Engineer: The target is a PH domain-containing protein from Pseudonocardia.

Target sequence: MAWWRRSGPDLSEFTREGLLHQETVGGTITYRHYRAPGRSSSWAKELRRWTVILTQRRFTVLGPHGPVVDVPWTDRRFATLDIGLDGEKLLIVVDVSAFSADASGRVEVRARCADSAALLGMVRSLQRHVS

Starting minibinder: MKSLEELLKEVAELVKNGDEESLREFRKEFAEVGIRISPEPEDREYVAVELPGEPSEKVEEAAEKLFENPKYRLLGAVLIAAYIKREEEAQ

Folding the sequences together gives this model.
């Protein structure tokens, strides 16, 4: 239904990459001015269960229909992600056109991680170390 | 038109009483003006609200809080849609 409609990676793949963090939490996704084949939405918010995964190789957020974020630390598109905090939640703002040729808009992924500030620090450290 | 408080109370009673038919009618009524509230009440894992335009910041903050509580997910979606509809009619 969205620009991430594909089979998700096998969890054993993440282990082989050097698993650093794995956490399954509740959260939401908000779509703003979203356009994709078969769907256009000015504004939508959906309840989601997220699995947030950090490996030596990449940053991944898995939803029920596959990854919504799946970006290697060395990928030039990583810089287009705006990762921060919204209160106790990890907030990831995605420019959809940076990751899809036939979709556009902005999505906001919010994950209620156990310690979002610590997780954000890990993401920023890994991005700097591997880049 | 009912106040936002009256709408919240009415929808809360429908949810409390398990009045699925009335809740389904709310969804149909809003869909006619481009407001989608899905999934059906029995689908606890996928709750969504879609609006024809971007809501106010106050409505977005309320939506985020209501979606945080599984008990209020469908109620939250319906109340947000009703609130926006009421604001549009008041103009």
């Amino acid at each position: 239904m969205a620009w991430w409609r594909r089979s998700g990676p096998d969890l054993s793949e993440f282990t082989r990459e050097g698993l650093l963090h794995q956490e399954t939490v509740g959260g939401t996704i908000t779509y703003r001015h979203y356009r994709a084949p078969g769907r256009s939405s000015s504004w939508a918010k959906e309840l989601r269960r997220w699995t947030v995964i950090l490996t030596q190789r990449r940053f991944t957020v898995l939803g029920p229909h596959g990854p919504v974020v799946d970006v290697p630390w060395t990928d030039r598109r990583f810089a287009t992600l705006d990762i921060g905090l919204d209160g106790e939640k990890l907030l990831i703002v995605v420019d959809v056109s940076a990751f899809s040729a036939d979709a556009s808009g902005r999505v906001e992924v919010r994950a209620r991680c156990a310690d979002s500030a610590a997780l954000l620090g890990m993401v920023r450290s890994l991005q700097r170390h591997v880049s | 038109m009912k106040s936002l408080e009256e709408l919240l109370k009415e929808v809360a009673e429908l949810v409390k009483n398990g009045d699925e038919e009335s809740l389904r009618e709310f969804r149909k009524e809003f869909a006619e003006v481009g407001i989608r509230i899905s999934p059906e009440p029995e689908d606890r894992e996928y709750v969504a609200v879609e609006l024809p335009g971007e809501p106010s910041e106050k409505v977005e903050e309320a939506a985020e809080k209501l979606f945080e509580n599984p008990k209020y997910r469908l109620l939250g979606a319906v109340l947000i849609a009703a609130y926006i509809k009421r604001e549009e009619e008041a103009q």

Analyst: All the structures and binding effects here come from computation, not from measurement.

Engineer: The first round is R73P. In binder helix 4, R73 rests against target L47 and sits near target R112. What happens?

Analyst: Predicted affinity increases, and R73P enters the baseline. Proline keeps the contact with target L47, and binder E68 now touches target R112. Removing a positive charge beside that arginine probably relieves repulsion.

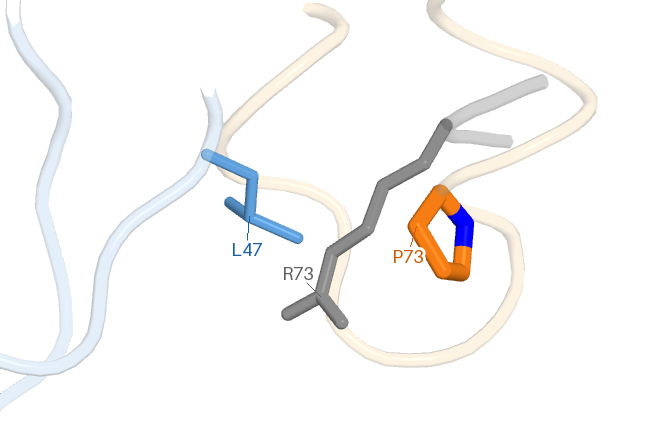
R73P beside target L47, with the old side chain in gray, the new one in orange and target residues in blue. Only one of the repeated predictions is pictured each time, with dashes for its possible hydrogen bonds; the text counts only contacts that most of the models share.

Engineer: What about P52H? This loop proline makes a backbone hydrogen bond to target S42.

Analyst: It ranks worse, so proline stays. Histidine only grazes target S42. Binder E54 also loses its salt bridge to target R32, E60 its packing against target W43, and E64 its hydrogen bond to target T28. Proline's rigidity may hold the loop in a shape that supports these contacts.

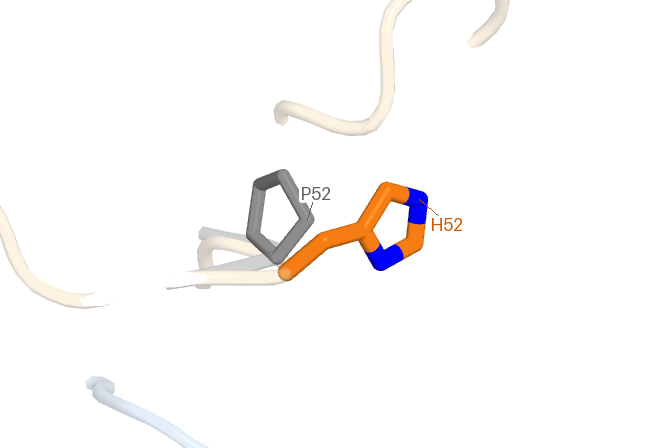
P52H, with no target residue near enough to be shown.

Engineer: E60R+A63Q+E64D changes helix 3. E60 pairs with target R32, and both hydrogen-bonds to and lies against target W43. A63 touches target K45, while E64 bonds to target T28 and forms salt bridges with target K45 and K89.

Analyst: This is a far poorer predicted binder and is dropped. It cannot be placed reliably on the target, so its contacts are unknown. Arginine facing target R32 could be repulsive, but the mutations cannot be judged separately.

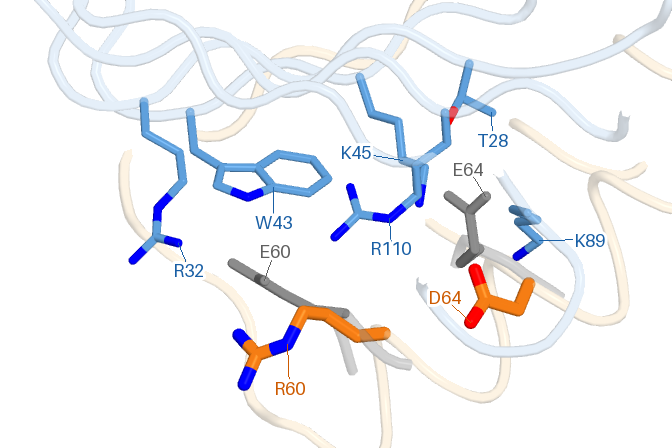
E64D and E60R among target T28, R32, W43, K45 and K89.

Engineer: How does E45Y+E50H+E60Y fare? Binder E45, in a loop, brushes target L47. E50, in strand 2, bonds to target S41 and touches target A44, and E60 engages target R32 and W43.

Analyst: Predicted affinity decreases sharply, and the baseline stands. No dependable binding arrangement emerges. Bulky rings may disrupt the polar contacts of E50 and E60, and the loss of negative charge may suit this basic surface poorly.

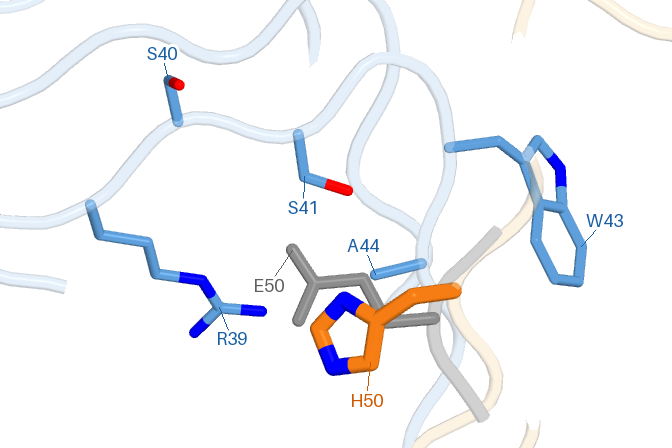
E50H near target S40, S41, W43 and A44.

Engineer: And E50I+P55A? E50 has that bond to target S41, and loop residue P55 leans on target W43.

Analyst: It ranks far worse and is set aside, with its position on the target uncertain. Isoleucine's side chain cannot hydrogen-bond, and alanine offers the tryptophan less surface, so either could contribute.

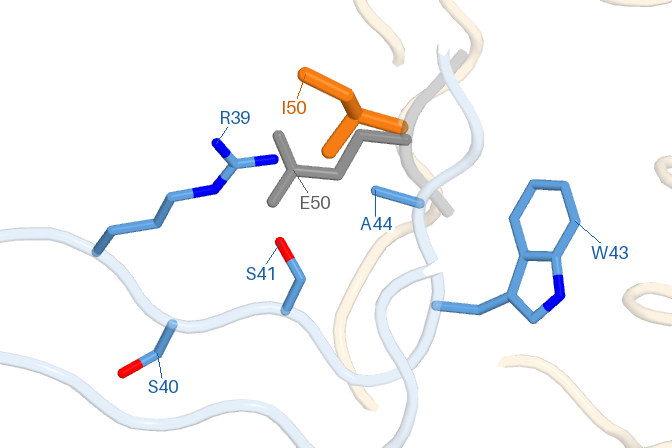
E50I near target S40, S41, W43 and A44.

Engineer: Next is E45D+L51A. Binder E45 hardly reaches target L47. L51, in strand 2, pairs its backbone with target W43 and also packs against it.

Analyst: The modelled interaction gets stronger, and both mutations are kept. A51 preserves those contacts, and binder V49 and I84 now reach target W43 too. D45 has no lasting contact, and E50 stops packing against target S41. A smaller residue at 51 may let the tryptophan settle closer, though E45D could also matter.

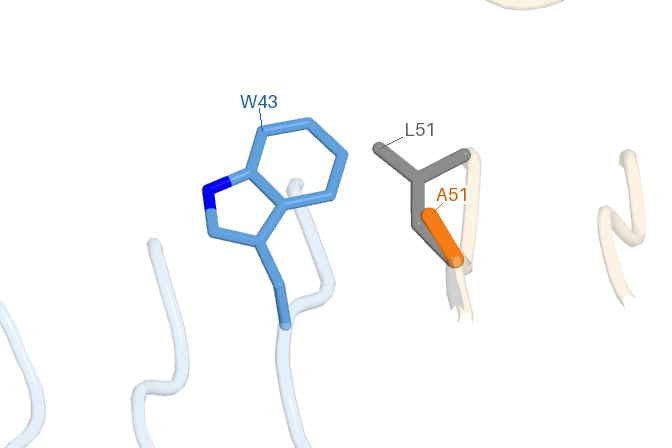
L51A beside target W43.

Engineer: What does E64Q+E68D do in helix 3? E64 bonds to target T28, touches target R110 and pairs with target K45 and K89. E68 also pairs with target K89.

Analyst: Predicted affinity is about the same, so neither is adopted. Q64 hydrogen-bonds to target T28 and K45 but gives up the salt bridges, while D68 bridges to target K89 and R112. Gains and losses may cancel.

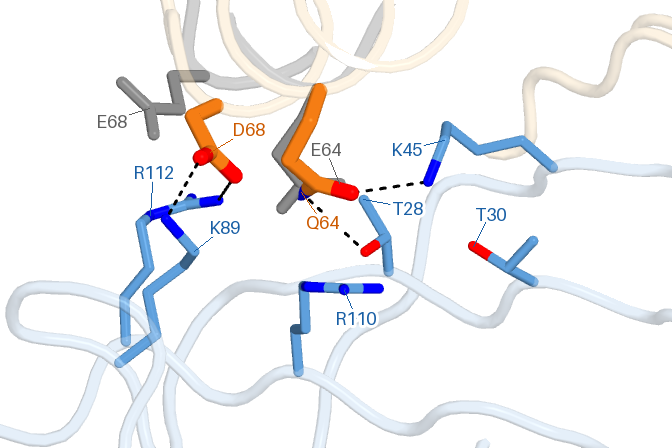
E64Q and E68D with target T28, K45, K89, R110 and R112.

Engineer: Now P39S+E68D+V78L. E68 has its salt bridge to target K89. Neither P39, in a loop, nor V78, in helix 4, has a consistent target contact.

Analyst: This is expected to be a stronger binder and becomes the baseline. D68 pairs with target K89 and R112, while S39 and L78 stay off the interface. Binder E40 gains a hydrogen bond to target H65, Y46 bonds to target E46, and P70 meets target L47. Aspartate may fit the basic patch well, but the other mutations could help by adjusting the fold.

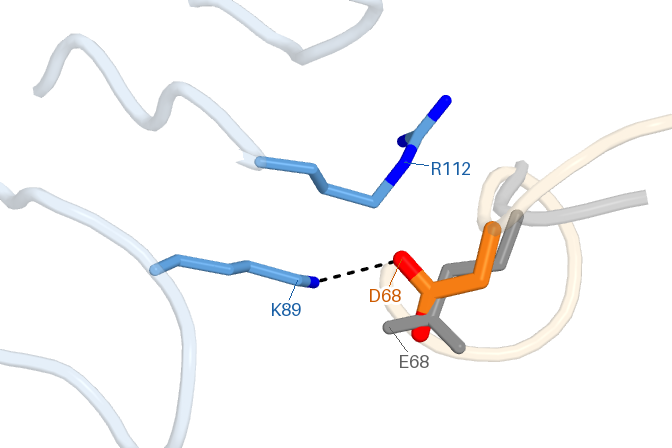
E68D with target K89 and R112.

Engineer: What about E42A+E50S+F67R? Loop residue E42 skims target H65, and E50 bonds to target S41. F67, in helix 3, lies across target T28, K45, E46 and L47, with a backbone bond to target R112.

Analyst: The modelled interaction gets much weaker, so all are discarded. R67 bonds to the backbone of target G27 and R48, but binder P70 and P73 leave target L47. S50 loses the bond to target S41, and A42 makes no stable contact. A charge at 67 may disturb the nonpolar cluster around target L47, although E50S may share the blame.

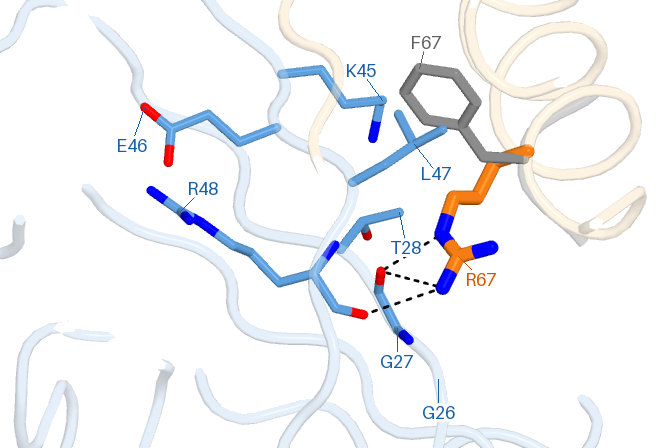
F67R among target G27, T28, K45, L47 and R48.

Engineer: Then comes E40P+D45E+E64G. In the binder's loops, E40 bonds to target H65 and D45 grazes target L47. E64 contacts target T28, K45, K89 and R110.

Analyst: It ranks about level, leaving the baseline as it is. P40 lets go of target H65, G64 retains almost no contact, and D68 loses its bridge to target R112. Binder E45 gains a salt bridge to target R49. That may compensate, or E64's contacts may be worth less than they appear.

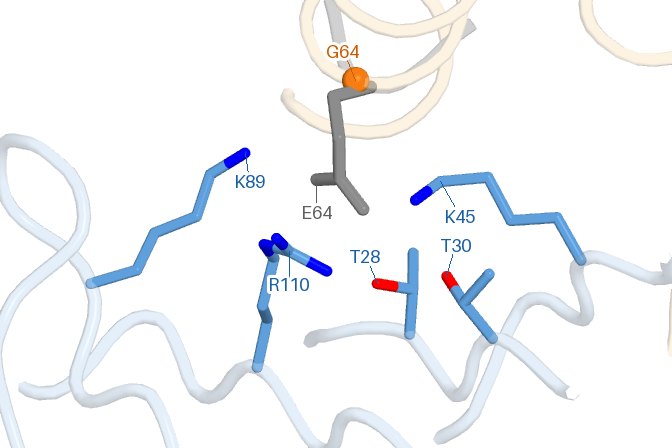
E64G with target T28, K45, K89 and R110.

Engineer: A51L+D68E restores two starting residues. A51 pairs with and touches target W43, and D68 bridges to target K89 and R112. What follows?

Analyst: Predicted affinity decreases greatly, so A51 and D68 remain. L51 keeps its contacts with target W43, but E68 pairs only with target K89. The hydrogen bonds to target H65 and E46 disappear, as does V47's packing against target L47. Shorter side chains seem to seat the binder better, though this round cannot say which position matters more.

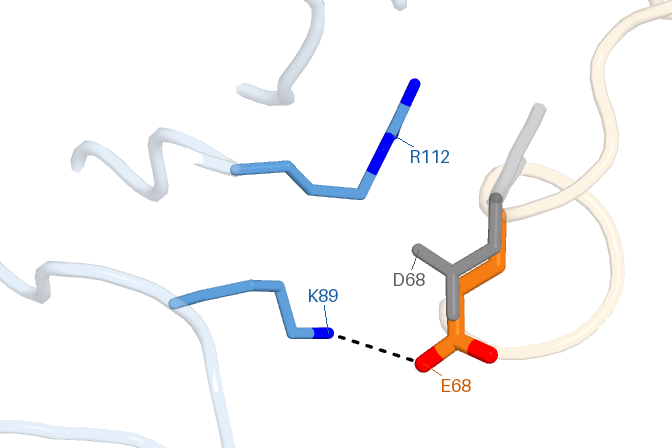
D68E with target K89 and R112.

Engineer: How about N17A+F26Y+E64Q? N17 and F26, in helices 1 and 2, have no regular target contact. E64 still bonds to target T28 and pairs with target K45 and K89.

Analyst: It is a better predicted binder, and all three carry forward. Q64 hydrogen-bonds to target T28 and K45 and touches target R110, while A17 and Y26 stay off the interface. D68 gains packing against target K89 but loses its bridge to target R112, and Y46 loses its bond to target E46. These contacts do not clearly explain the gain. E64Q brought no improvement alongside E68D earlier, so the mutations in helices 1 and 2 may contribute.

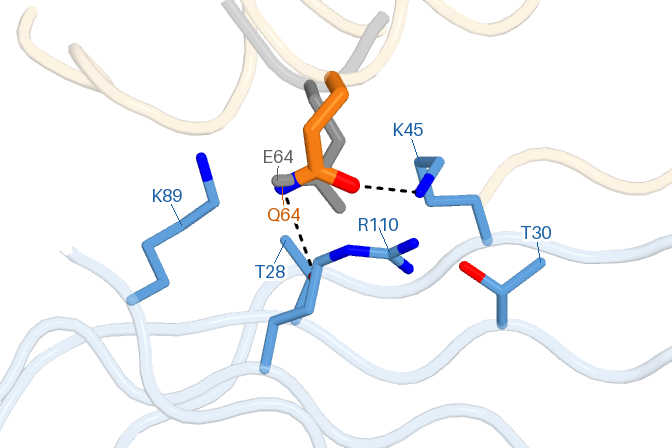
E64Q with target T28, K45, K89 and R110.

Engineer: Next is Y46N+P55Y+D68Y. Loop residue Y46 lies against target E46 and R48, P55 touches target W43, and D68 pairs with target K89.

Analyst: This is expected to be a much weaker binder and is not kept. There is no trustworthy model of its contacts. Losing the ring at 46, crowding the tryptophan and removing the charge at 68 are all plausible causes.

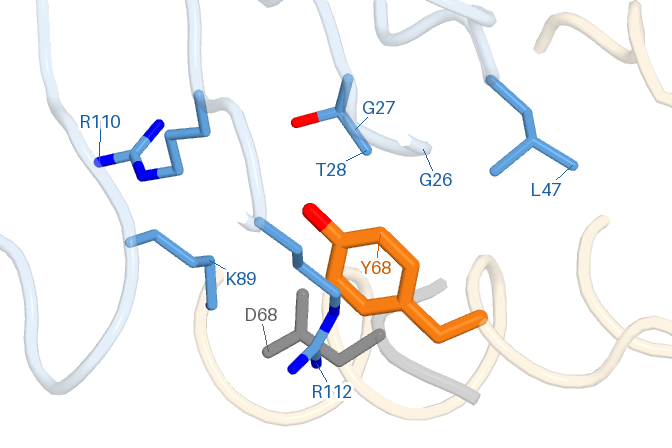
D68Y near target T28, L47, K89, R110 and R112.

Engineer: And G53M+P55I+F67L? Loop residue G53 lightly touches target S42 and W43, P55 rests on that tryptophan, and F67 spans target T28 and K45 through L47.

Analyst: The modelled interaction is essentially unchanged, and the baseline holds. M53 remains peripheral, I55 still meets target W43, and L67 touches only target K45. Binder E54 loses contacts with target R32, H33 and W43, but E60 gains a bridge to target K45, A63 reaches target W43, and E50 packs against target S41. The interface appears able to rearrange around these nonpolar replacements.

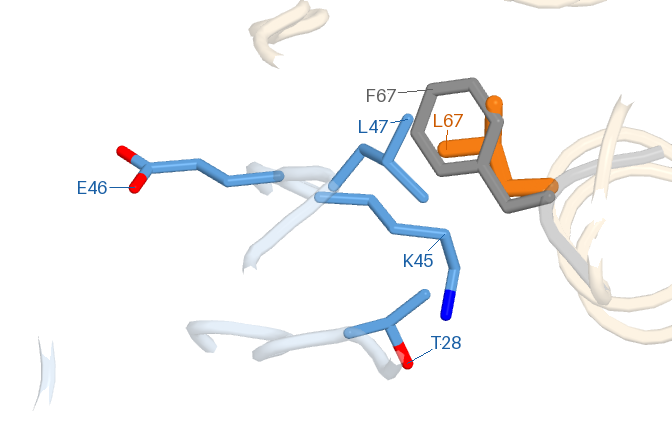
F67L with target T28, K45, E46 and L47.

Engineer: What does V49F+G53L give? V49, in strand 2, pairs its backbone with target K45 and touches target W43. G53 sits at the fringe of target S42 and W43.

Analyst: It ranks much worse and is rejected. F49 keeps those contacts and adds packing against target K45, while L53 stays marginal. However, packing is lost between V47 and target L47, E54 and target H33, and A63 and target K45. Since a large residue at 53 was tolerated in the previous round, I suspect the phenylalanine wedges the surfaces apart.

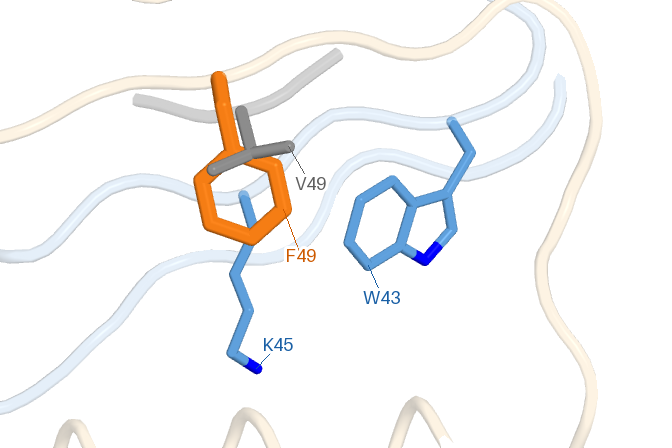
V49F beside target W43 and K45.

Engineer: Now V47S+A51T+I80N. In strand 2, V47 pairs with and packs against target L47, and A51 pairs with target W43. I80, in helix 4, only just reaches that tryptophan.

Analyst: This is a far poorer predicted binder, so none is retained. The backbone bonds survive, T51 touches target W43, and D68 regains its bridge to target R112. But S47 no longer packs against target L47, Y46 leaves target E46 and R48, and E54 loses packing with target H33. N80 has no persistent contact. Polar side chains may undermine nonpolar packing, at the interface or within the binder.

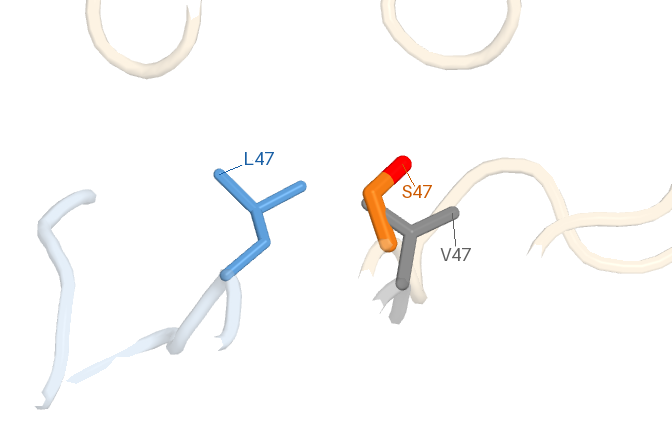
V47S beside target L47.

Engineer: What about S38E+E88K? S38 is in strand 1 and E88 in helix 4, and neither keeps contact with the target.

Analyst: Predicted affinity hardly moves, and the baseline stays. Neither new residue engages the target, which probably explains why the charge changes matter so little.

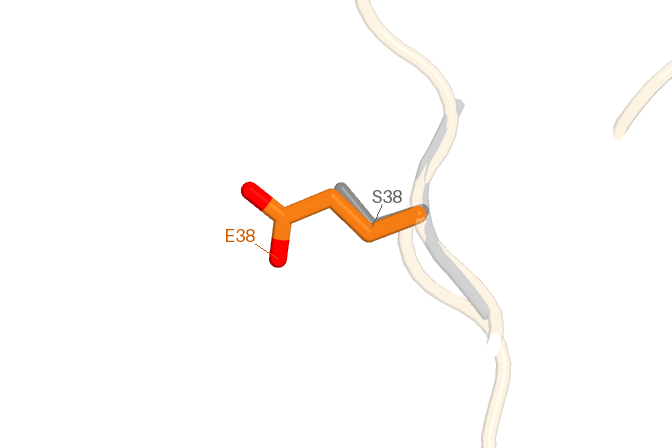
S38E, with no target residue close enough to appear.

Engineer: Which design comes out best overall?

Analyst: The one from round twelve, carrying N17A+F26Y+P39S+E45D+L51A+E64Q+E68D+R73P+V78L. It ranks far better than the start, and its interface is predicted with confidence.

Final sequence: MKSLEELLKEVAELVKAGDEESLREYRKEFAEVGIRISSEPEDRDYVAVEAPGEPSEKVEEAAQKLFDNPKYPLLGALLIAAYIKREEEAQ

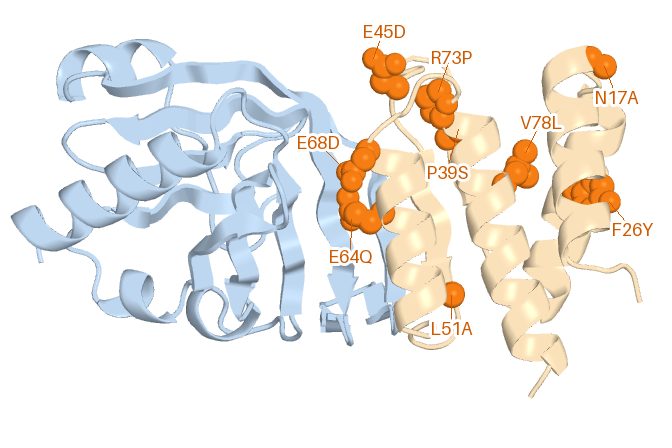
The whole final complex, with the target in pale blue, the binder in pale orange and side chains that differ from the start as orange spheres.

Engineer: So what does this target want from a binder?

Analyst: The predictions favor a strand whose positions 47, 49 and 51 pair backbone to backbone with target L47, K45 and W43. Compact nonpolar side chains suit it: valine at 47 and 49, and alanine at 51. Alongside them, aromatic Y46 covers target E46 and R48, E50 bonds to target S41, and P52 appears to brace the following loop.

They also favor nonpolar cover for target W43, from binder V49, P55 and I84, and for target L47, from binder V47, F67, P70 and P73. Acidic residues complement the basic surface, with E54 and E60 at target R32 and D68 at target K89. Position 64 needs no charge, as glutamine can hydrogen-bond to target T28 and K45.

The clearest things to avoid are arginine at 73, near target R112, and histidine in place of P52. The predictions also disfavor bulk at 49 or 51, polar residues at 47 or 51, arginine at 67, and replacing E50 or E60, though those lessons come from combined mutations and are less certain.